The binder, an antibody Fv, covered a patch of short strands and a neighbouring loop on ribosomal protein uL24 from Chloroflexota. This surface mixed exposed hydrophobic side chains with arginines and glutamates. All structures and changes in binding described here came from computer prediction, and none was measured at the bench.

Target: MAAKIRRNDTVYVAAGKDRGKRGTVERVIPSKSRVVVQGVNIIKKHQRPQPGVRQGGIIEMPNPLHISNVRLICPHCDKAVRVSFGTLEDGRKVRRCKTCNETID

Starting design: VH: EVKLVESGGGLVQPGGSLRLACATSGFTFKKYDMSWVRQPPGKALEWLGFIQSEEYGDTTEYSASVKGRFTISRDNSQSSLYLQMNTLRAEDSATYYCARESRRIYGALAYWGQGTLVTVSA VL: DIVMTQSPSSLAVSAGEKVTMNCKSSQSAKLDGFVMDFLAWYQQKPGQSPKLLIYWASTRQSGVPDRFTGSGSGTDFALTISSVQAEDLAVYYCKQSVSYMTFGGGTKLEIK

Predicted structure:
Amino acid sequence: MAAKIRRNDTVYVAAGKDRGKRGTVERVIPSKSRVVVQGVNIIKKHQRPQPGVRQGGIIEMPNPLHISNVRLICPHCDKAVRVSFGTLEDGRKVRRCKTCNETID
Amino acid sequence: EVKLVESGGGLVQPGGSLRLACATSGFTFKKYDMSWVRQPPGKALEWLGFIQSEEYGDTTEYSASVKGRFTISRDNSQSSLYLQMNTLRAEDSATYYCARESRRIYGALAYWGQGTLVTVSA
Amino acid sequence: DIVMTQSPSSLAVSAGEKVTMNCKSSQSAKLDGFVMDFLAWYQQKPGQSPKLLIYWASTRQSGVPDRFTGSGSGTDFALTISSVQAEDLAVYYCKQSVSYMTFGGGTKLEIK
């Protein structure tokens, strides 16, 4: 399945406590329809005490967002856009900005 | 500017002791976890242990290779980190680095000193 | 203890070539409840201290050129340099931080 959001995209957060923020996609988790966005949805979790893990165990980490809660920022028009898909002559799948009609990939 | 400067390296006989220091500046030392890492000449990096920030009680953990022989401590009022090395062996010969963990990224060693050389030989 | 195995131990390439080096951990580099791997890459140029390149397996440290790419998850990781430059001559180390910290044996990159 062609992915609307890929690693290194700039995305706009459309819902939740970080609504309105932009960030770079650090990781895509296709099996759960989630993405990790740099600097967005930061959580603090207590890690259970274990050998070799620091005591007090609070770890900050970006928590994944559902892909439906982000929108691609088109690098050409710098707006949160929807994408369509095309196939190049060599068979590669590409994303196209529905707003400015430029190839994103 | 974050700076870490190791000192106290030198030549020592097997069975001897040596105390290394890491002088720090450019950050609030007591708020950061610190690590010691060594590298024998021409060989890989080896993590030795860490000491947690003041908030977590300056607690320490050690690698198995040095546990019981090495002691990490800190003086938060002087922004200094120490490594006390006892019962030294030839295999402890290495360049010793201090490193500061990232405040927000668990386990990432973002800042390193230049290292100080320890040579253990008869 | 978690053992980190890097391969190859050394390689030589011409400037401009793409290189990939591998890092395998004996146990998962994830902690329960966290999605990110606690896997970092360090660069050590001749005569210098190590420099953090990549953390969380794939996140570039500030100031690291985008020709450096970290990938992988769980136990299998890779560092790729898309177009090697002369200043990339170094030994590259991976490190896990889920249980104590363990460095790999390093991959030495030489430029022909």
């Amino acid at each position: 399945m062609a992915a609307k959001i890929r690693r290194n995209d700039t995305v706009y957060v459309a819902a939740g406590k970080d609504r309105g923020k932009r960030g770079t996609v650090e990781r895509v988790i296709p099996s759960k329809s989630r993405v990790v966005v740099q600097g967005v949805n930061i959580i603090k979790k207590h890690q259970r005490p274990q050998p070799g893990v620091r005591q007090g165990g609070i770890i900050e980490m970006p928590n994944p967002l559902h892909i439906s809660n982000v929108r691609l920022i088109c690098p050409h028009c710098d707006k949160a856009v929807r994408v369509s898909f095309g196939t190049l002559e060599d068979g590669r799948k590409v994303r196209r900005c529905k707003t400015c009609n430029e190839t994103i990939d | 500017e974050v700076k870490l400067v190791e000192s106290g390296g030198g030549l020592v006989q097997p069975g001897g002791s040596l105390r290394l220091a890491c002088a720090t500046s450019g950050f609030t030392f007591k708020k950061y976890d610190m690590s010691w890492v060594r590298q024998p000449p021409g060989k890989a990096l080896e993590w030795l242990g860490f000491i947690q920030s003041e908030e977590y009680g300056d607690t320490t953990e050690y690698s198995a290779s040095v546990k019981g022989r090495f002691t990490i401590s800190r003086d938060n009022s002087q922004s200094s980190l120490y490594l006390q090395m006892n019962t030294l062996r030839a295999e402890d010969s290495a360049t010793y680095y201090c490193a500061r963990e990232s405040r927000r990224i668990y386990g990432a060693l973002a800042y390193w000193g230049q290292g100080t050389l320890v040579t253990v030989s008869a | 203890d978690i053992v980190m195995t890097q391969s190859p131990s050394s390689l030589a390439v011409s400037a401009g070539e793409k290189v990939t080096m591998n890092c395998k951990s004996s146990q998962s580099a994830k902690l329960d409840g966290f999605v990110m791997d606690f896997l970092a890459w360090y660069q050590q140029k001749p005569g210098q201290s190590p420099k953090l390149l990549i953390y969380w397996a794939s996140t570039r440290q500030s100031g690291v050129p985008d020709r450096f790419t970290g990938s992988g998850s769980g136990t299998d990781f890779a560092l790729t340099i898309s177009s090697v430059q002369a200043e990339d001559l170094a030994v590259y180390y991976c490190k896990q931080s889920v249980s104590y910290m363990t460095f790999g044996g390093g991959t030495k990159l030489e430029i022909k």

Residues marked VH or VL belong to the binder and all others to the target, with sequential numbering along each chain. Each round of swaps was made on, and compared with, the best design so far, called the template.

## Round 1

Proline went in place of VH Tyr106, phenylalanine in place of VL Val35 and glycine in place of VL Met36. The tyrosine had lain against Arg54 and Ile59 and hydrogen-bonded to the Arg54 backbone. The valine had touched Pro64 and bonded to Arg27 through its backbone, while the methionine had rested on Arg27 and Met61.

The variant came out behind in the prediction. It had no reliable pose, perhaps because two large contact side chains were removed at once.

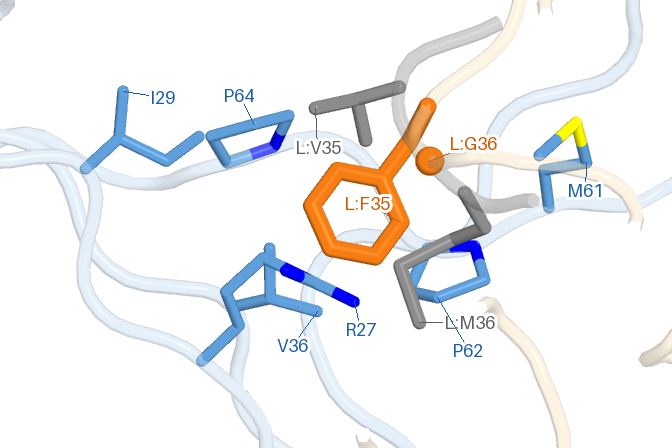
Phenylalanine in place of VL Val35 and glycine in place of VL Met36 near Arg27, Met61 and Pro64, with old side chains gray, new ones orange and target residues blue. Each close-up shows one of several predicted models, with close polar atoms joined by dashes; a bond that most other predictions lack is treated as absent in the text.

## Round 2

Tyrosine in place of VH Phe50 and phenylalanine in place of VH Tyr56 altered rings lying against Arg54 and Gly56, respectively. Leucine in place of VL Arg60 removed a positive charge near Arg7.

This design came out ahead in the prediction and became the template. Both rings kept their partners, and the leucine only grazed Arg7. Relief of charge repulsion was a plausible, though not isolated, cause.

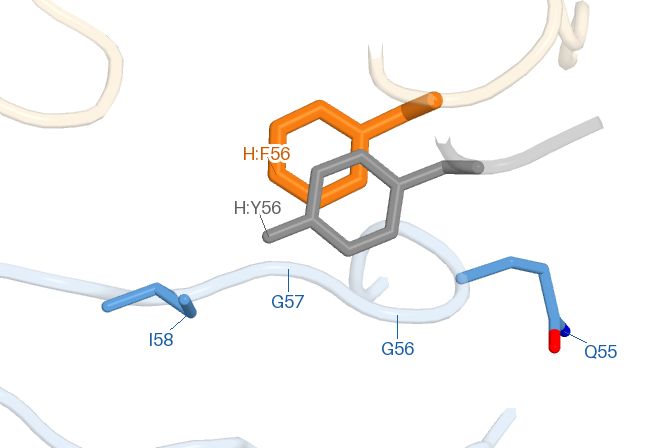
Phenylalanine in place of VH Tyr56, beside Gln55 and Gly56.

## Round 3

Valine was put in place of VH Arg104, which had formed a salt bridge with Glu60 while lying near Lys44. With it came phenylalanine in place of VL Met36, which had contacted Arg27, Val36 and Met61, and methionine in place of VL Val98, which had brushed Gly52 and Val53.

The prediction left this variant far behind, with no dependable placement. Valine could not form the salt bridge, and a rigid ring may have fitted poorly where methionine could bend.

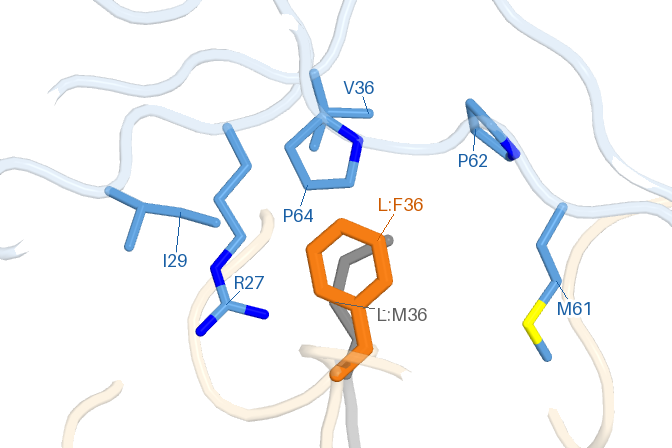
Phenylalanine in place of VL Met36, near Arg27, Val36 and Met61.

## Round 4

The swaps were serine in place of VH Lys30 and leucine in place of VH Ala108. Neither original residue had touched the target consistently.

The pair came out far ahead in the prediction and was carried forward. The new residues made no steady contact either. Elsewhere, VH Arg104 met Gln38, VL Phe34 reached Glu60 and the VL Asp32 backbone bonded to Gln47, while VL Val35 left Pro64. The effect was presumably indirect, perhaps through the shape of the binding loops.

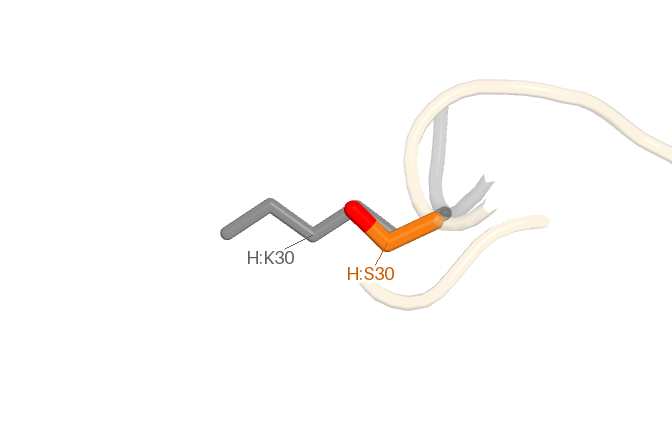
Serine in place of VH Lys30, with the old binder laid onto the new pose and no target residue close enough to draw.

## Round 5

VL received aspartate in place of Met36, methionine in place of Phe38 and glutamate in place of Ser58. In the template, these binder residues had lain against Val36 and Met61, Ile59 and Met61, and Arg27, respectively.

The result fell far behind in the prediction and could not be positioned with confidence. Burying a carboxylate against hydrophobic side chains is costly, and losing the neighbouring ring may have added to that.

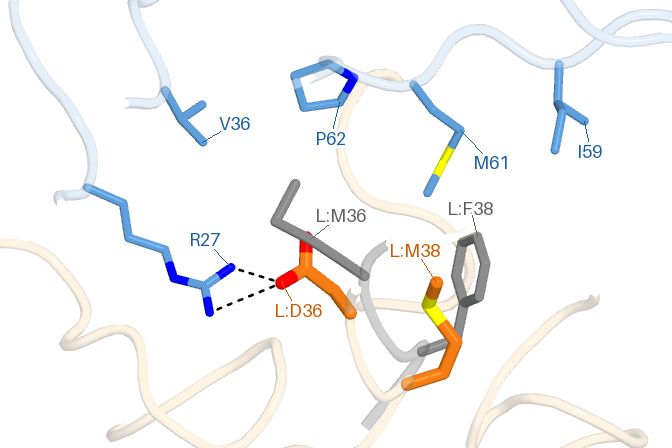
Aspartate in place of VL Met36 and methionine in place of VL Phe38, near Val36, Ile59 and Met61.

## Round 6

Arginine in place of VH Tyr50 and threonine in place of VH Tyr106 changed two rings that had flanked Arg54. Tyrosine also went in place of VL Thr59, which had touched Glu26 and Arg27.

In the prediction, the variant came out far behind, and its pose shifted. VH Arg50 found no steady partner, VH Thr106 retained only packing against Arg54, and VL Tyr59 lay on Gln38. VH Arg104 moved to Glu60, losing its salt bridge with Glu26, and VH Glu101 lost its own with Arg54. Trading aromatic cover for a like charge probably made Arg54 harder to hold.

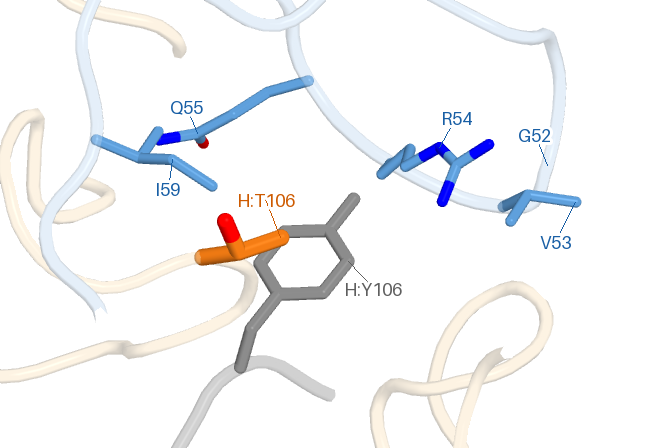
Threonine in place of VH Tyr106, near Arg54 and Ile59.

## Round 7

Asparagine went in place of VL Leu31, which had rested on Gln47, and tyrosine in place of VL Trp56, which had covered Met61 and Pro62.

These swaps put the design far behind in the prediction, and no trustworthy pose emerged. Both reduced hydrophobic surface, and the smaller ring may have covered Met61 and Pro62 less well.

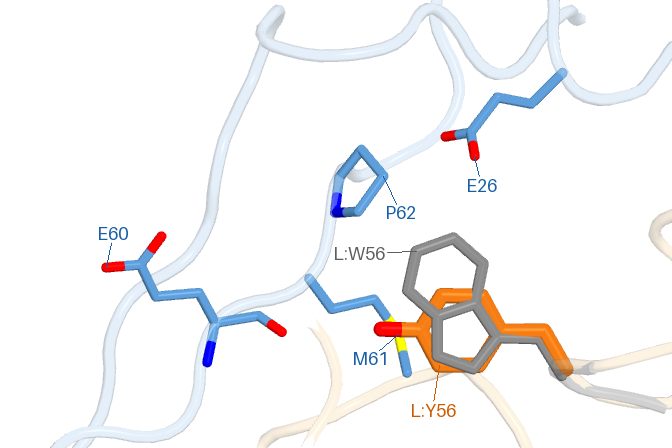
Tyrosine in place of VL Trp56 near Met61 and Pro62, with the variant laid onto the earlier design's pose.

## Round 8

VH took lysine in place of Glu55 and lysine in place of Arg103, both at sites without steady target contact. Alanine went in place of VL Ser58, which had lain against Arg27, and proline in place of VL Met101, which had grazed Arg54.

The combination came out ahead in the prediction and became the template. The alanine only brushed Arg27, the other three made no steady contact, and VL Tyr100 lost a backbone-to-backbone hydrogen bond with Gly52. The contacts did not explain the gain.

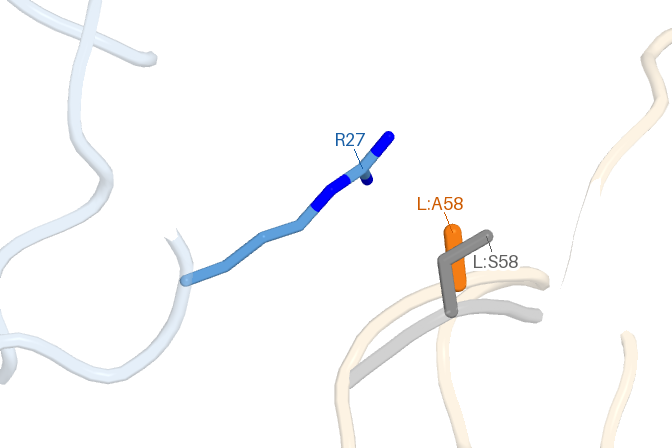
Alanine in place of VL Ser58, beside Arg27.

## Round 9

Tyrosine was tried in place of VL Phe38, which had sat on Ile59 and Met61, with serine in place of VL Leu60, which by now lay against Arg7.

Far behind in the prediction, this variant lacked a reliable pose. The added hydroxyl may have been unwelcome on a hydrophobic patch, and serine offered Arg7 little to rest on.

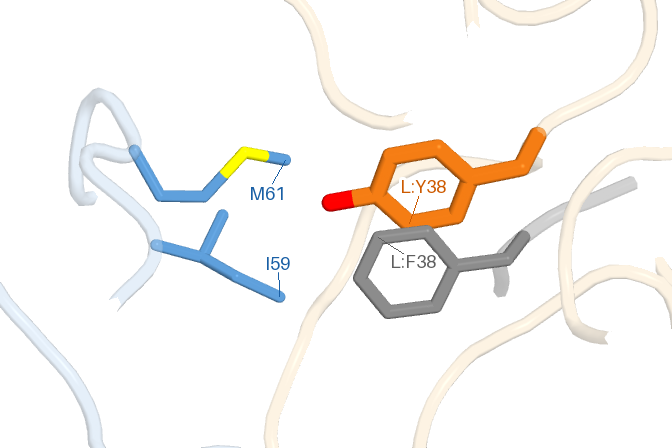
Tyrosine in place of VL Phe38, near Ile59 and Met61.

## Round 10

Four starting residues returned: phenylalanine in place of VH Tyr50, glutamate in place of VH Lys55, serine in place of VL Ala58 and arginine in place of VL Leu60. The outgoing tyrosine had touched Arg54, the alanine Arg27 (lightly) and the leucine Arg7, while the lysine had no steady partner.

The reversion came out behind in the prediction. Contacts at the first three sites were unchanged, but VL Arg60 again set a positive charge beside Arg7, and VL Tyr55 lost its packing on Glu26. Repulsion was a likely contributor.

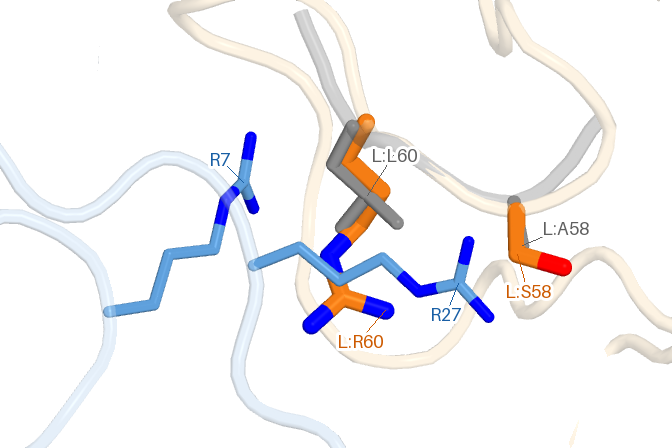
Arginine in place of VL Leu60 and serine in place of VL Ala58, near Arg7 and Arg27.

## Round 11

This round placed tyrosine in place of VH Phe56, valine in place of VH Tyr106 and tryptophan in place of VL Ala58. The old residues had lain, respectively, on Gly56, across Arg54 and Ile59, and at the edge of Arg27.

The template stayed far ahead in the prediction, and the variant had no credible placement. Valine probably could not match the tyrosine's reach, and tryptophan may have crowded Arg27.

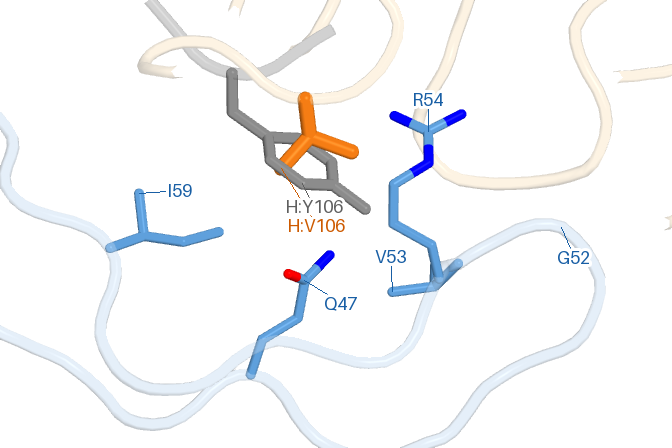
Valine in place of VH Tyr106, near Arg54 and Ile59.

## Round 12

Alanine went in place of VH Arg104, which had paired with Glu26 and touched Gln38, and proline in place of VH Tyr106, the partner of Arg54 and Ile59.

The design came out far behind in the prediction. The alanine lay against Glu60 with a backbone hydrogen bond, and the proline still touched Arg54 and Ile59. However, the salt bridge and the tyrosine's hydrogen bond were gone, VL Phe34 left Ile43 and Glu60, and VL Met36 left Val36. Shrinking these VH side chains apparently loosened VL packing too.

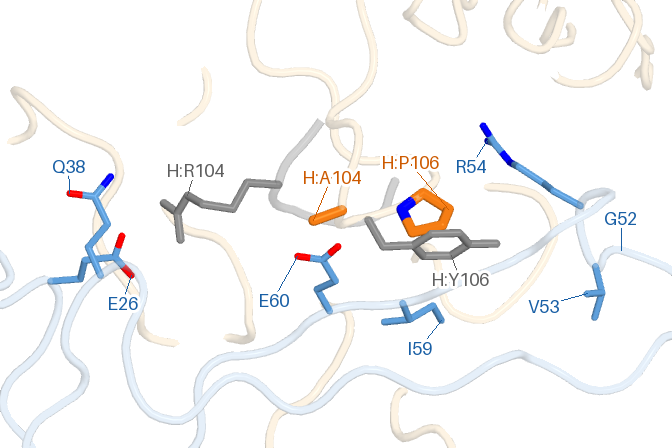
Proline in place of VH Tyr106 and alanine in place of VH Arg104, near Glu26, Arg54, Ile59 and Glu60.

## Round 13

Phenylalanine in place of VH Tyr50, beside Arg54, was paired with tyrosine in place of VH Phe56, beside Gly56.

The variant finished about level in the prediction, so the template was kept. VH Phe50 touched Gly52 as well as Arg54, and VH Tyr56 added packing and a hydrogen bond to the Gln55 backbone. Either ring seemed acceptable at these sites, pointing to VL Leu60 as the likelier source of the round 2 gain.

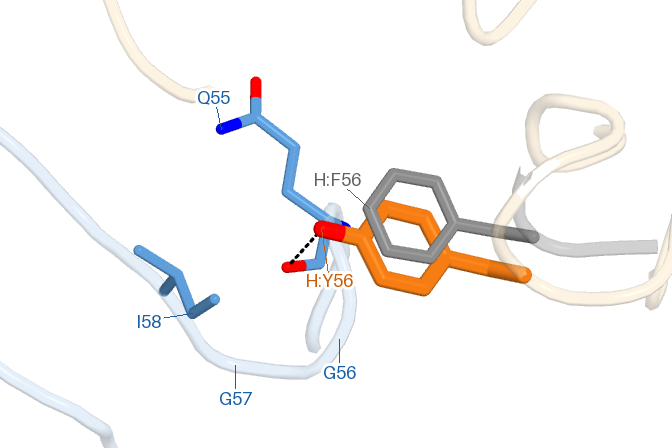
Tyrosine in place of VH Phe56, beside Gln55 and Gly56.

## Round 14

Methionine went in place of VH Tyr50, which had lain on Arg54, and threonine in place of VL Ser99, which had brushed Pro51 and Gly52.

The prediction put neither design clearly ahead, and the template remained. The methionine grazed Arg54, and the threonine grazed Gly52 and Val53. VL Tyr100 gained contacts from Gly52 to Arg54, possibly offsetting losses that included VH Phe56 on Gly56 and the VH Tyr106 hydrogen bond. That bond therefore seemed dispensable here.

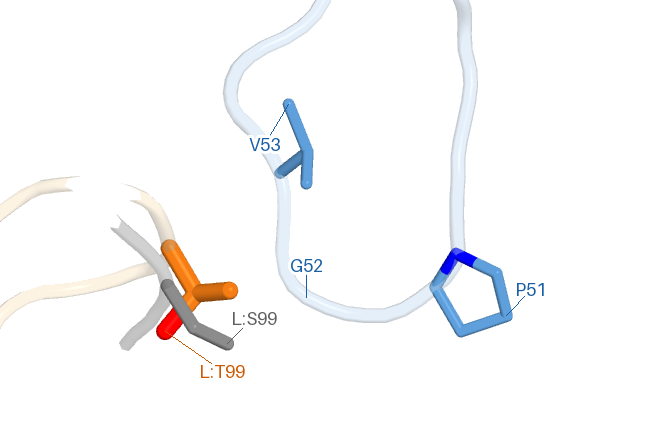
Threonine in place of VL Ser99, near Pro51, Gly52 and Val53.

## Round 15

Proline in place of VH Tyr106, which had covered Arg54 and Ile59, came with glycine in place of VH Leu108, which had no steady contact. Serine went in place of VL Ala58, at the edge of Arg27, and leucine in place of VL Ser99, at the edge of Pro51 and Gly52.

This set came out far behind in the prediction. The proline merely brushed Ile59 and Glu60, the glycine made no steady contact, the serine met Arg27 and the leucine skimmed Gln50 through Val53. VH Phe56 left Gly56, and VL Phe34 left Ile43 and Glu60. Losing the tyrosine ring and possible loop support from the old leucine could both have mattered.

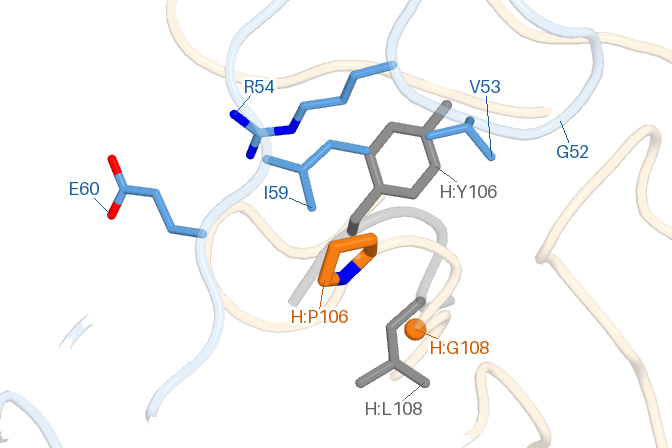
Proline in place of VH Tyr106 and glycine in place of VH Leu108, near Arg54, Ile59 and Glu60.

## The resulting design

The best design combined the swaps of rounds 2, 4 and 8. It came out far ahead of the start in the prediction, with a moderately confident interface.

Final design: VH: EVKLVESGGGLVQPGGSLRLACATSGFTFSKYDMSWVRQPPGKALEWLGYIQSEKFGDTTEYSASVKGRFTISRDNSQSSLYLQMNTLRAEDSATYYCARESKRIYGLLAYWGQGTLVTVSA VL: DIVMTQSPSSLAVSAGEKVTMNCKSSQSAKLDGFVMDFLAWYQQKPGQSPKLLIYWAATLQSGVPDRFTGSGSGTDFALTISSVQAEDLAVYYCKQSVSYPTFGGGTKLEIK

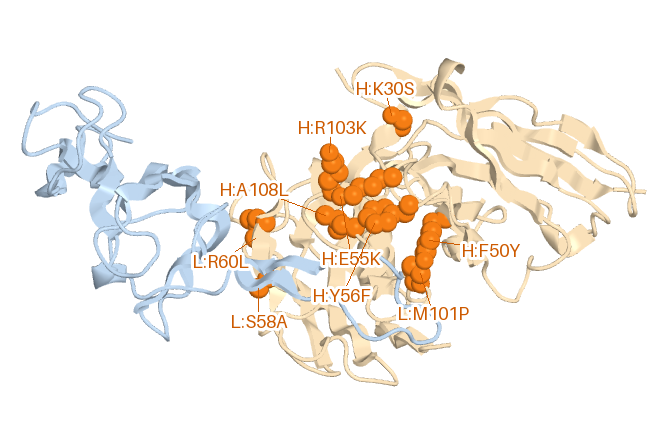
The whole final complex, with the target pale blue, the binder pale orange and side chains that differ from the start as orange spheres.

The predictions favored hydrophobic cover around Ile59, Met61 and Pro62, supplied by VL Phe34, Met36, Phe38 and Trp56. They also favored holding Arg54 with acidic VH Asp33 and Glu101 and aromatic VH Tyr106, while VL Tyr100 lay along Pro51 and Gly52. VH Arg104 suited Glu26, and Arg7 was best met by uncharged VL Leu60, with a salt bridge from VL Asp66. VH positions 50 and 56 accepted either phenylalanine or tyrosine, and the non-contacting pair VH Ser30 and Leu108 was worth keeping.

The predictions disfavored positive charges beside Arg7 or Arg54, polar groups on the hydrophobic patch, small residues at VH 104 or 106, and bulky or acidic ones at VL 58. Because swaps always came in groups, each single-position preference remained an inference.